Designing a minibinder against transcription elongation factor GreA

The starting design is a helical minibinder of 81 residues, modelled against the bacterial transcription elongation factor GreA.

Starting design: QNFNKKYTAEEIFRAIRRGFAFMNEFEVFFLAEKKGITEESALKIMKFAYGSEENYDTPEDRKKFEEKLLEIIEEDLKKQQ

Target sequence: MLEEIRTKIEQEISKLMHELNVELPVRIKIAMEHGDLRENAEFKAAKERQAFVEARLDHLTTRMTELSKIDLSDLSYDRVGFGSRVKIHDVELEEDFNFTITAGDFIDLDAGQVSLESPIGRGLLGAKEGEDVTINLPAGKRLYKVLAVSTLPQQLED

Co-folded model of the target and the binder:
């Protein structure tokens, strides 16, 4: 599990490094060589993509470091952590969600996976069953109720 | 399979809104592209959602946020036609 996540992150880093060092410089150079107003818009878009790729690489590098520090023997018995199965209630939408906390990027939401690095994953980290959690989202703060927690240590006792 | 399968603006909007809670910002960007949003508009969404310093602290503000997001999606799909 952790080794597969690491491999996927390494593959993504490799792809982004190629985009940053090969594809984007060419795209920017071509945009700069055009003599009309559309050239300026494409140059701006390319520069914005460059900044996004640089930030993404920094994020993934930090993720590799964090993955190297995961110690499965230190996981909390009764607080949300890596591998926890969690049920929450979204107070505003009046909906329940069930998912498993994972460390991977490009998770499968339809398979009930949520990244520890997502707003929900970060906000739920360390929470106990029965707690209320407020999470900062782009559209503002959202209140969730933690209805159930099954931690990885609890699952392994089964 | 059906290579012309397209998502409606509402379907894309709901997917991205769900992504804001359950995905990191980089995953949201790729989700938008996977659902058929152009790179230009996906970057616009990221700048709007994660680069803005505006506060969306009231229910009315949250509604405005969602309306703007849907507008970006709708305009992008219209440009692709």
């Amino acid at each position: 599990m952790l080794e597969e996540i690491r491999t996927k992150i390494e593959q993504e880093i490799s792809k982004l490094m190629h985009e940053l060092n090969v594809e984007l410089p060419v795209r920017i150079k071509i945009a700069m060589e055009h003599g009309d107003l559309r050239e300026n818009a494409e140059f701006k878009a390319a520069k914005e993509r460059q900044a996004f790729v640089e930030a993404r690489l920094d994020h993934l590098t930090t993720r590799m470091t964090e993955l190297s520090k995961i110690d499965l023997s230190d996981l909390s018995y009764d607080r949300v952590g890596f591998g926890s199965r969690v049920k929450i209630h979204d107070v505003e939408l009046e909906e329940d969600f069930n998912f498993t906390i994972t460390a991977g990027d490009f998770i499968d939401l339809d398979a009930g996976q949520v990244s520890l690095e997502s707003p929900i994953g970060r906000g739920l980290l360390g929470a106990k069953e029965g707690e209320d959690v407020t999470i900062n989202l782009p559209a503002g703060k959202r209140l969730y109720k933690v209805l159930a927690v099954s931690t990885l240590p609890q699952q392994l006792e089964d | 399979q059906n290579f012309n399968k397209k998502y409606t603006a509402e379907e894309i909007f709901r997917a991205i809104r769900r992504g804001f809670a359950f995905m990191n910002e980089f995953e949201v960007f790729f989700l938008a592209e996977k659902k058929g949003i152009t790179e230009e508009s996906a970057l616009k969404i990221m700048k709007f959602a994660y680069g803005s310093e505006e506060n969306y602290d009231t229910p009315e503000d949250r509604k405005k946020f969602e309306e703007k997001l849907l507008e970006i999606i709708e305009e992008d799909l219209k440009k692709q036609q």

On binder helix 1, Phe22 sits among the target's hydrophobic Phe97, Leu109, Val114 and Ile120. Helix 2 lays Phe26 against a target helix bearing Phe52, Arg56 and His59, and places Glu27 by the target loop at Asp105. The binder's Phe20, Tyr50 and Phe65 gather around Pro138 in another target loop. All structures and mutation effects here come from computational prediction, not from measurement.

Each variant is built on, and compared with, the parent sequence, meaning the best design so far.

1. F26H with F30Y leaves predicted binding essentially unchanged, and neither mutation is kept. His26 gives up the packing of Phe26 against the target's Phe52, Ala55, Arg56 and His59, while Tyr30 finds no steady partner. Binder Arg18 gains contact with target Phe97, but the contacts do not clearly explain why the loss is tolerated.

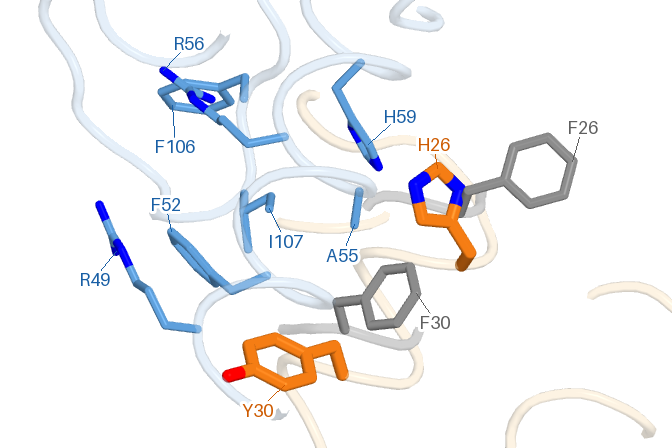
F26H and F30Y near target Phe52, Arg56 and His59, with old side chains gray, new ones orange and target residues blue. Here and below, any dashes link polar atoms that lie close in one sampled model; the discussion ignores those that don't recur across predictions.

2. E27F with E39D reduces predicted binding. In the parent sequence, Glu27 hydrogen-bonds to the backbone of target Phe106, and Glu39 forms a salt bridge with target Arg49. Phenylalanine cannot make that hydrogen bond and aspartate has less reach, but the variant cannot be placed reliably, so both explanations are tentative.

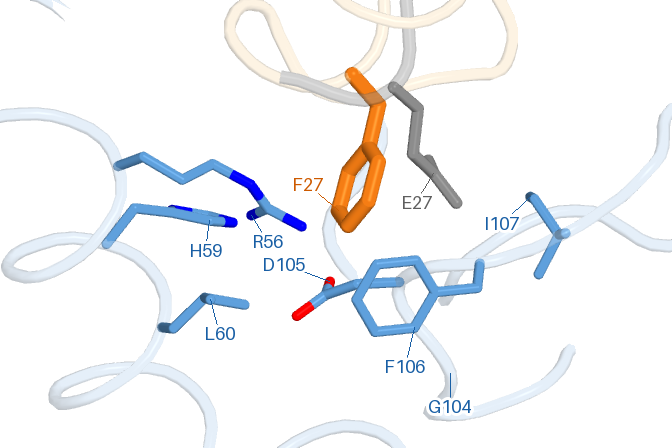
E27F beside target Asp105, Phe106 and Ile107.

3. The variant carrying F22I and F26M underperforms in silico. Its position on the target is uncertain. It removes aromatic rings from both the target's Phe97 patch and its Phe52 helix, and the replacements, though hydrophobic, may cover those surfaces less well.

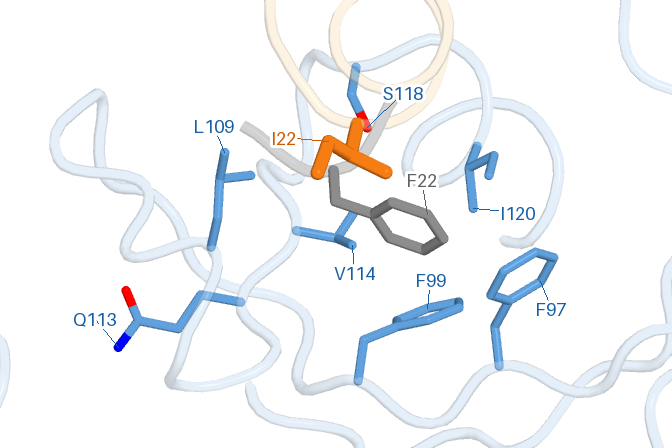
F22I among target Phe97, Leu109, Val114 and Ile120.

4. Together, R18W, F22L and L43W come out behind in the prediction, with no dependable binding geometry. Tryptophan cannot reproduce the salt bridge from binder Arg18 to target Asp110, and position 22 again loses its ring. Binder Leu43 only grazes the target, though added bulk there could also matter.

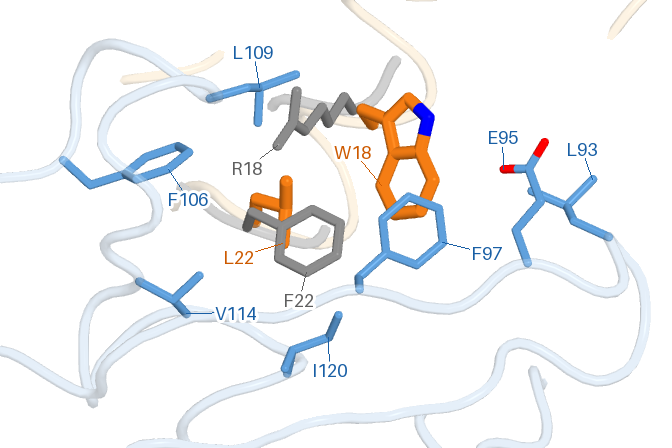
F22L and R18W near target Phe97, Leu109 and Ile120.

5. With R17Y and F29Y, predicted binding is improved, and this variant becomes the parent sequence. Arg17 has no lasting contact, whereas Tyr17 rests against target Ala139. Tyr29 preserves the packing against target Phe52. The added contact is a plausible cause, although the two mutations are not tested separately.

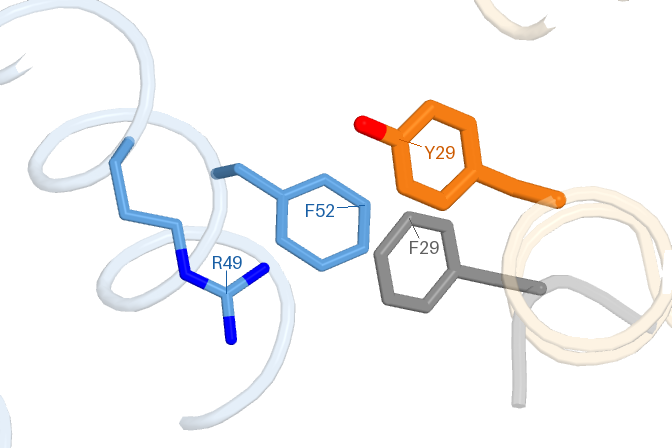
F29Y beside target Arg49 and Phe52.

6. F26Y with E27Q is less likely to bind, by the model, and is set aside. Tyr26 touches the same target residues as Phe26. Gln27 removes a negative charge near target Asp105, but trades hydrogen bonds to the backbone of target Phe106 and Ile107 for one to the Asp105 backbone. Whether that trade causes the decline is unclear.

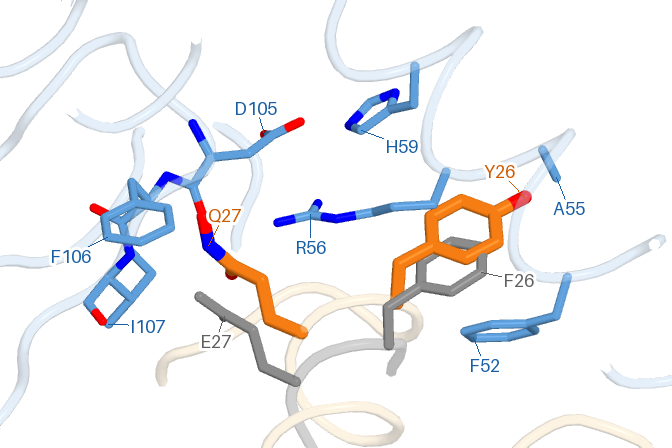
F26Y and E27Q with target Phe52, Arg56, Asp105 and Ile107.

7. Combining R18I, E27Q and Y56F leaves predicted binding about the same, so the parent sequence stays. Ile18 loses contact with target Leu109, Gln27 again bonds to the backbone of target Asp105, and binder Phe56 still meets target Ala139. Neither the arginine nor the tyrosine hydroxyl appears essential in this combination.

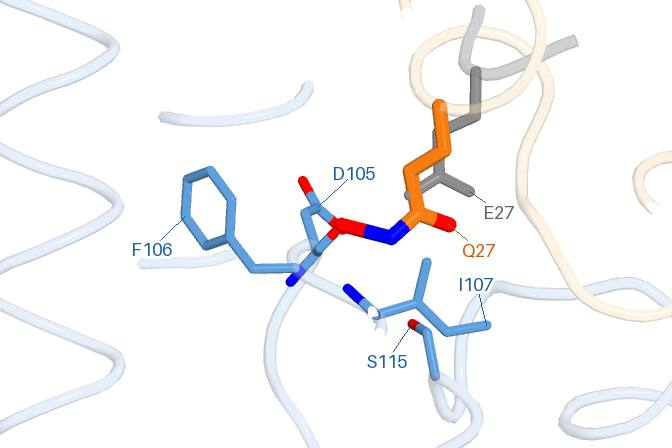
E27Q near target Asp105, Phe106, Ile107 and Ser115.

8. F30D and Y50F come out ahead in the prediction and are carried forward. Asp30 exchanges packing against target Phe106 for a salt bridge with target Arg56. Phe50 keeps target Pro138 and adds Pro119, while binder Phe22 gains a backbone hydrogen bond with target Ser115. Both charge pairing and ring packing against proline may contribute.

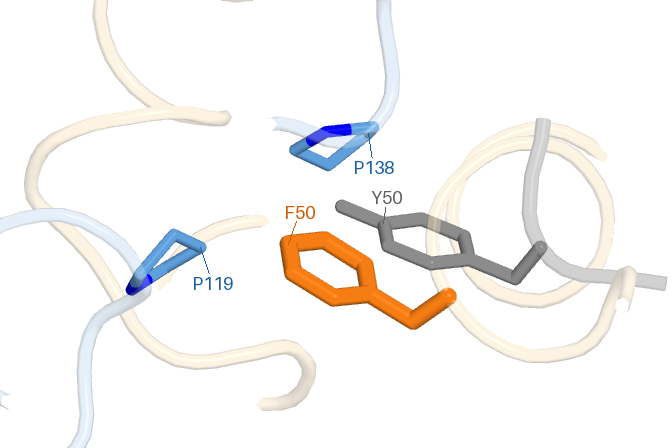
Y50F beside target Pro119 and Pro138.

9. The variant with F20L, N24T and F26Y outperforms the parent sequence in silico and replaces it. Leu20 still touches target Pro138. Thr24 retains the hydrogen bond to target Asp105 and adds packing against Glu117, perhaps through its methyl group. Tyr26 stays on the target helix but loses Ala55. Other contacts disappear too, including the bond to target Ser115, so contacts explain the gain only partly.

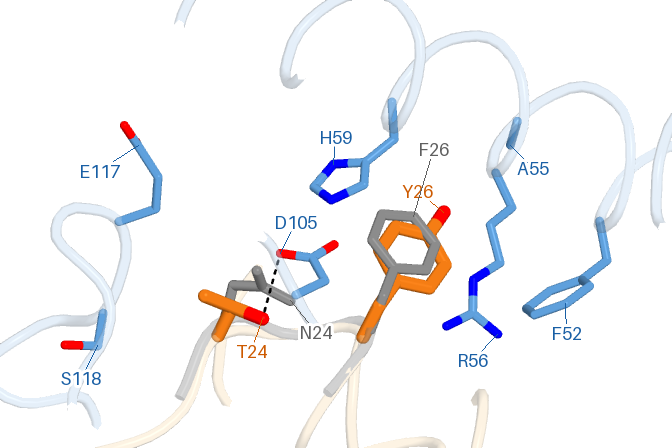
F26Y and N24T with target Arg56, His59, Asp105 and Glu117.

10. E27T with F50S sharply reduces predicted binding. The shorter Thr27 bonds to the backbone of target Asp105 instead of Phe106 and Ile107. Small, polar Ser50 loses the packing against target Pro119 and Pro138, and binder Met23 leaves target Leu109. Weakening separate patches at once may account for the size of the drop.

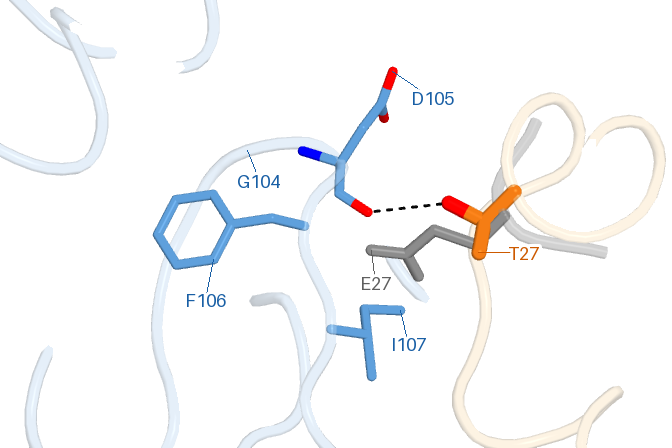
E27T beside the target loop from Gly104 to Ile107.

11. D30G and F65Y together underperform in silico. Glycine removes the salt bridge to target Arg56 and generally destabilizes helices, making it the likelier cause. Tyr65 keeps the contacts with target Pro138 and Ala139, but binder Phe50 loses target Pro119, so an effect on that side remains possible.

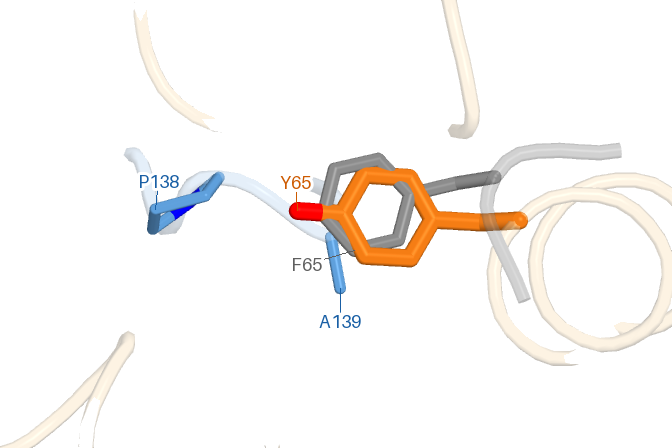
F65Y next to target Pro138 and Ala139.

12. Y26F with F50R comes out behind in the prediction. Phe26 regains target Ala55, but Arg50 holds neither of the target prolines that Phe50 covers. Binder Leu20 also loses target Pro138, and binder Phe22 loses target Phe97. Despite new hydrogen bonds elsewhere, a flexible, charged side chain seems a poor substitute for a ring on this nonpolar surface.

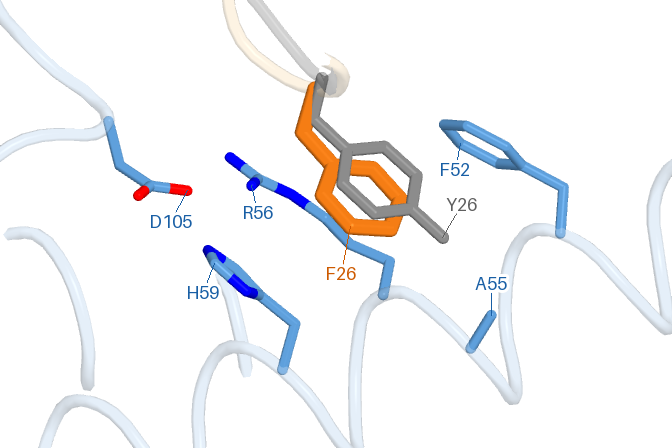
Y26F with target Phe52, Ala55, Arg56 and His59.

13. E27Q with F50Y is more likely to bind, by the model, and becomes the parent sequence. Here Gln27 sheds the like charge near target Asp105 while keeping a hydrogen bond to the Ile107 backbone, which it lacks in variants 6 and 7. That may explain the different outcome. Tyr50 keeps target Pro138 but not Pro119, and binder Tyr26 exchanges target Phe52 for Asp105 and Phe106, so the credit cannot go to glutamine alone.

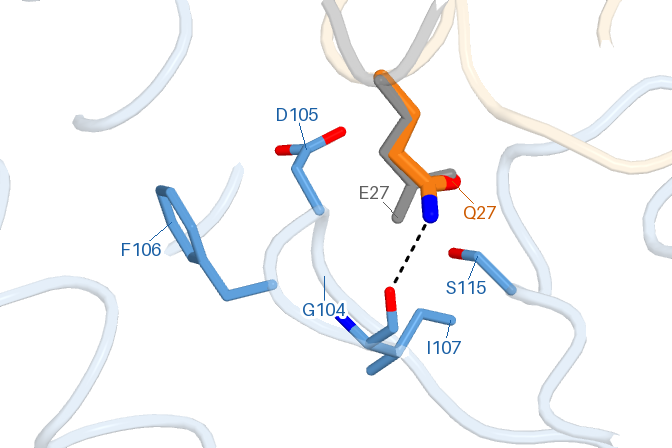
E27Q with target Gly104, Asp105, Phe106 and Ile107.

14. R18W with F22V falls far behind in the prediction. Trp18 reaches target Phe97 but forfeits the salt bridge to Asp110. Val22 touches target Val114 and bonds to the Ser115 backbone, yet loses Phe97, Phe99, Leu109 and Ile120. Since variant 7 tolerates replacing Arg18, the missing ring is the stronger suspect, though tryptophan's bulk may add to the cost.

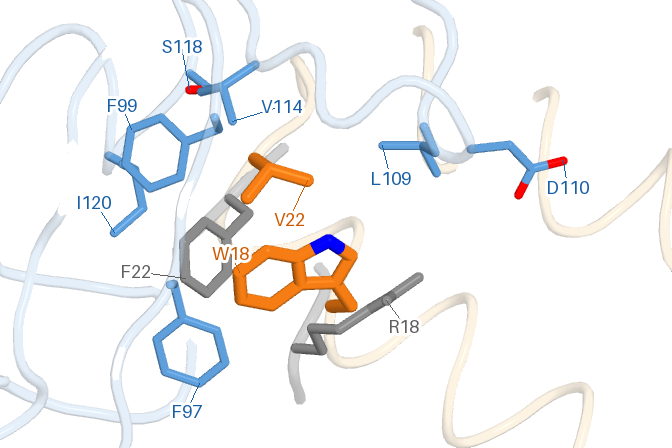
F22V and R18W among target Phe97, Phe99, Leu109 and Asp110.

15. A21F and Q27L greatly reduce predicted binding. Phe21 retains the backbone hydrogen bond to target Ile120 and adds packing against Ile120 and Arg142, but neighboring binder Phe22 loses target Phe97, possibly through crowding. Leu27 lies against the target loop without the hydrogen bond to Ile107. The added contacts apparently do not compensate.

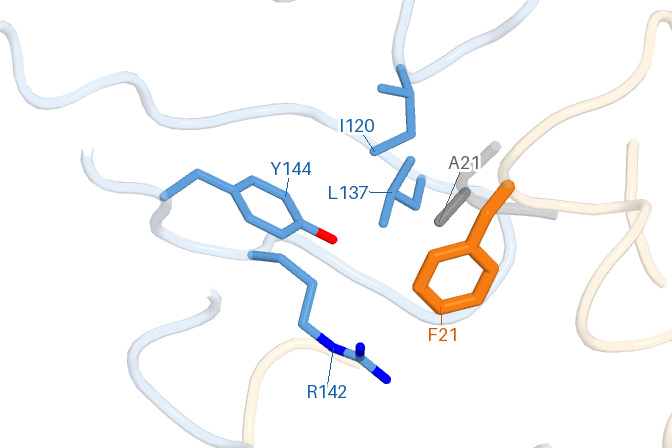
A21F near target Ile120, Leu137 and Arg142.

16. M23Q with Y26E underperforms by a wide margin in silico. Gln23 still touches target Leu109. Glu26 loses everything Tyr26 provides: hydrogen bonds to target Glu12 and Arg56, and packing against Arg56, His59, Leu60, Asp105 and Phe106. Because histidine is tolerated here in variant 1 without steady contacts, repulsion from target Glu12 and Asp105 may matter alongside the lost packing.

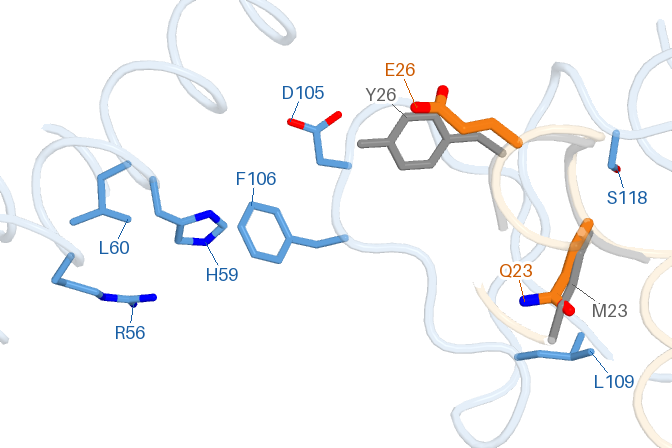
Y26E and M23Q with target Arg56, His59, Asp105 and Leu109.

The best design overall is variant 13, whose predicted binding is far better than that of the start and whose interface is modelled with confidence. It carries R17Y, F20L, N24T, F26Y, E27Q, F29Y and F30D, with position 50 back at tyrosine.

Final sequence: QNFNKKYTAEEIFRAIYRGLAFMTEYQVYDLAEKKGITEESALKIMKFAYGSEENYDTPEDRKKFEEKLLEIIEEDLKKQQ

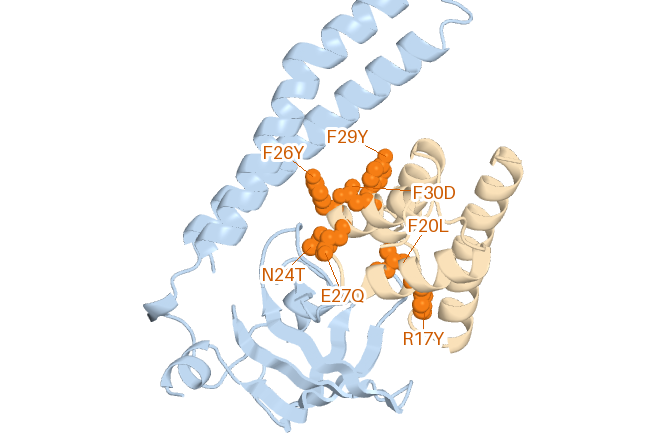
The whole final complex, with the target pale blue, the binder pale orange and side chains that differ from the start as orange spheres.

What does GreA want from a binder? Every variant combines mutations, so preferences at single positions are inferences. The predictions favor phenylalanine at binder position 22, against the target's Phe97, Phe99, Leu109 and Ile120, beside a small Ala21 whose backbone bonds to target Ile120. Around target Pro138 and Ala139 they favor rings and nonpolar side chains: the binder's Tyr17, Leu20 and Phe65, with phenylalanine or tyrosine at 50.

In and just before binder helix 2, the predictions favor aromatic residues at 26 and 29, aspartate at 30 to pair with target Arg56, and hydrogen-bonding side chains at 24 and 27 for the target's Asp105 loop. Glutamine at 27 fares best when it reaches the backbone of target Ile107. The predictions disfavor variants with an aliphatic residue at 22, bulk at 21, negative charge at 26, a short or nonpolar side chain at 27, glycine at 30, or serine or arginine at 50.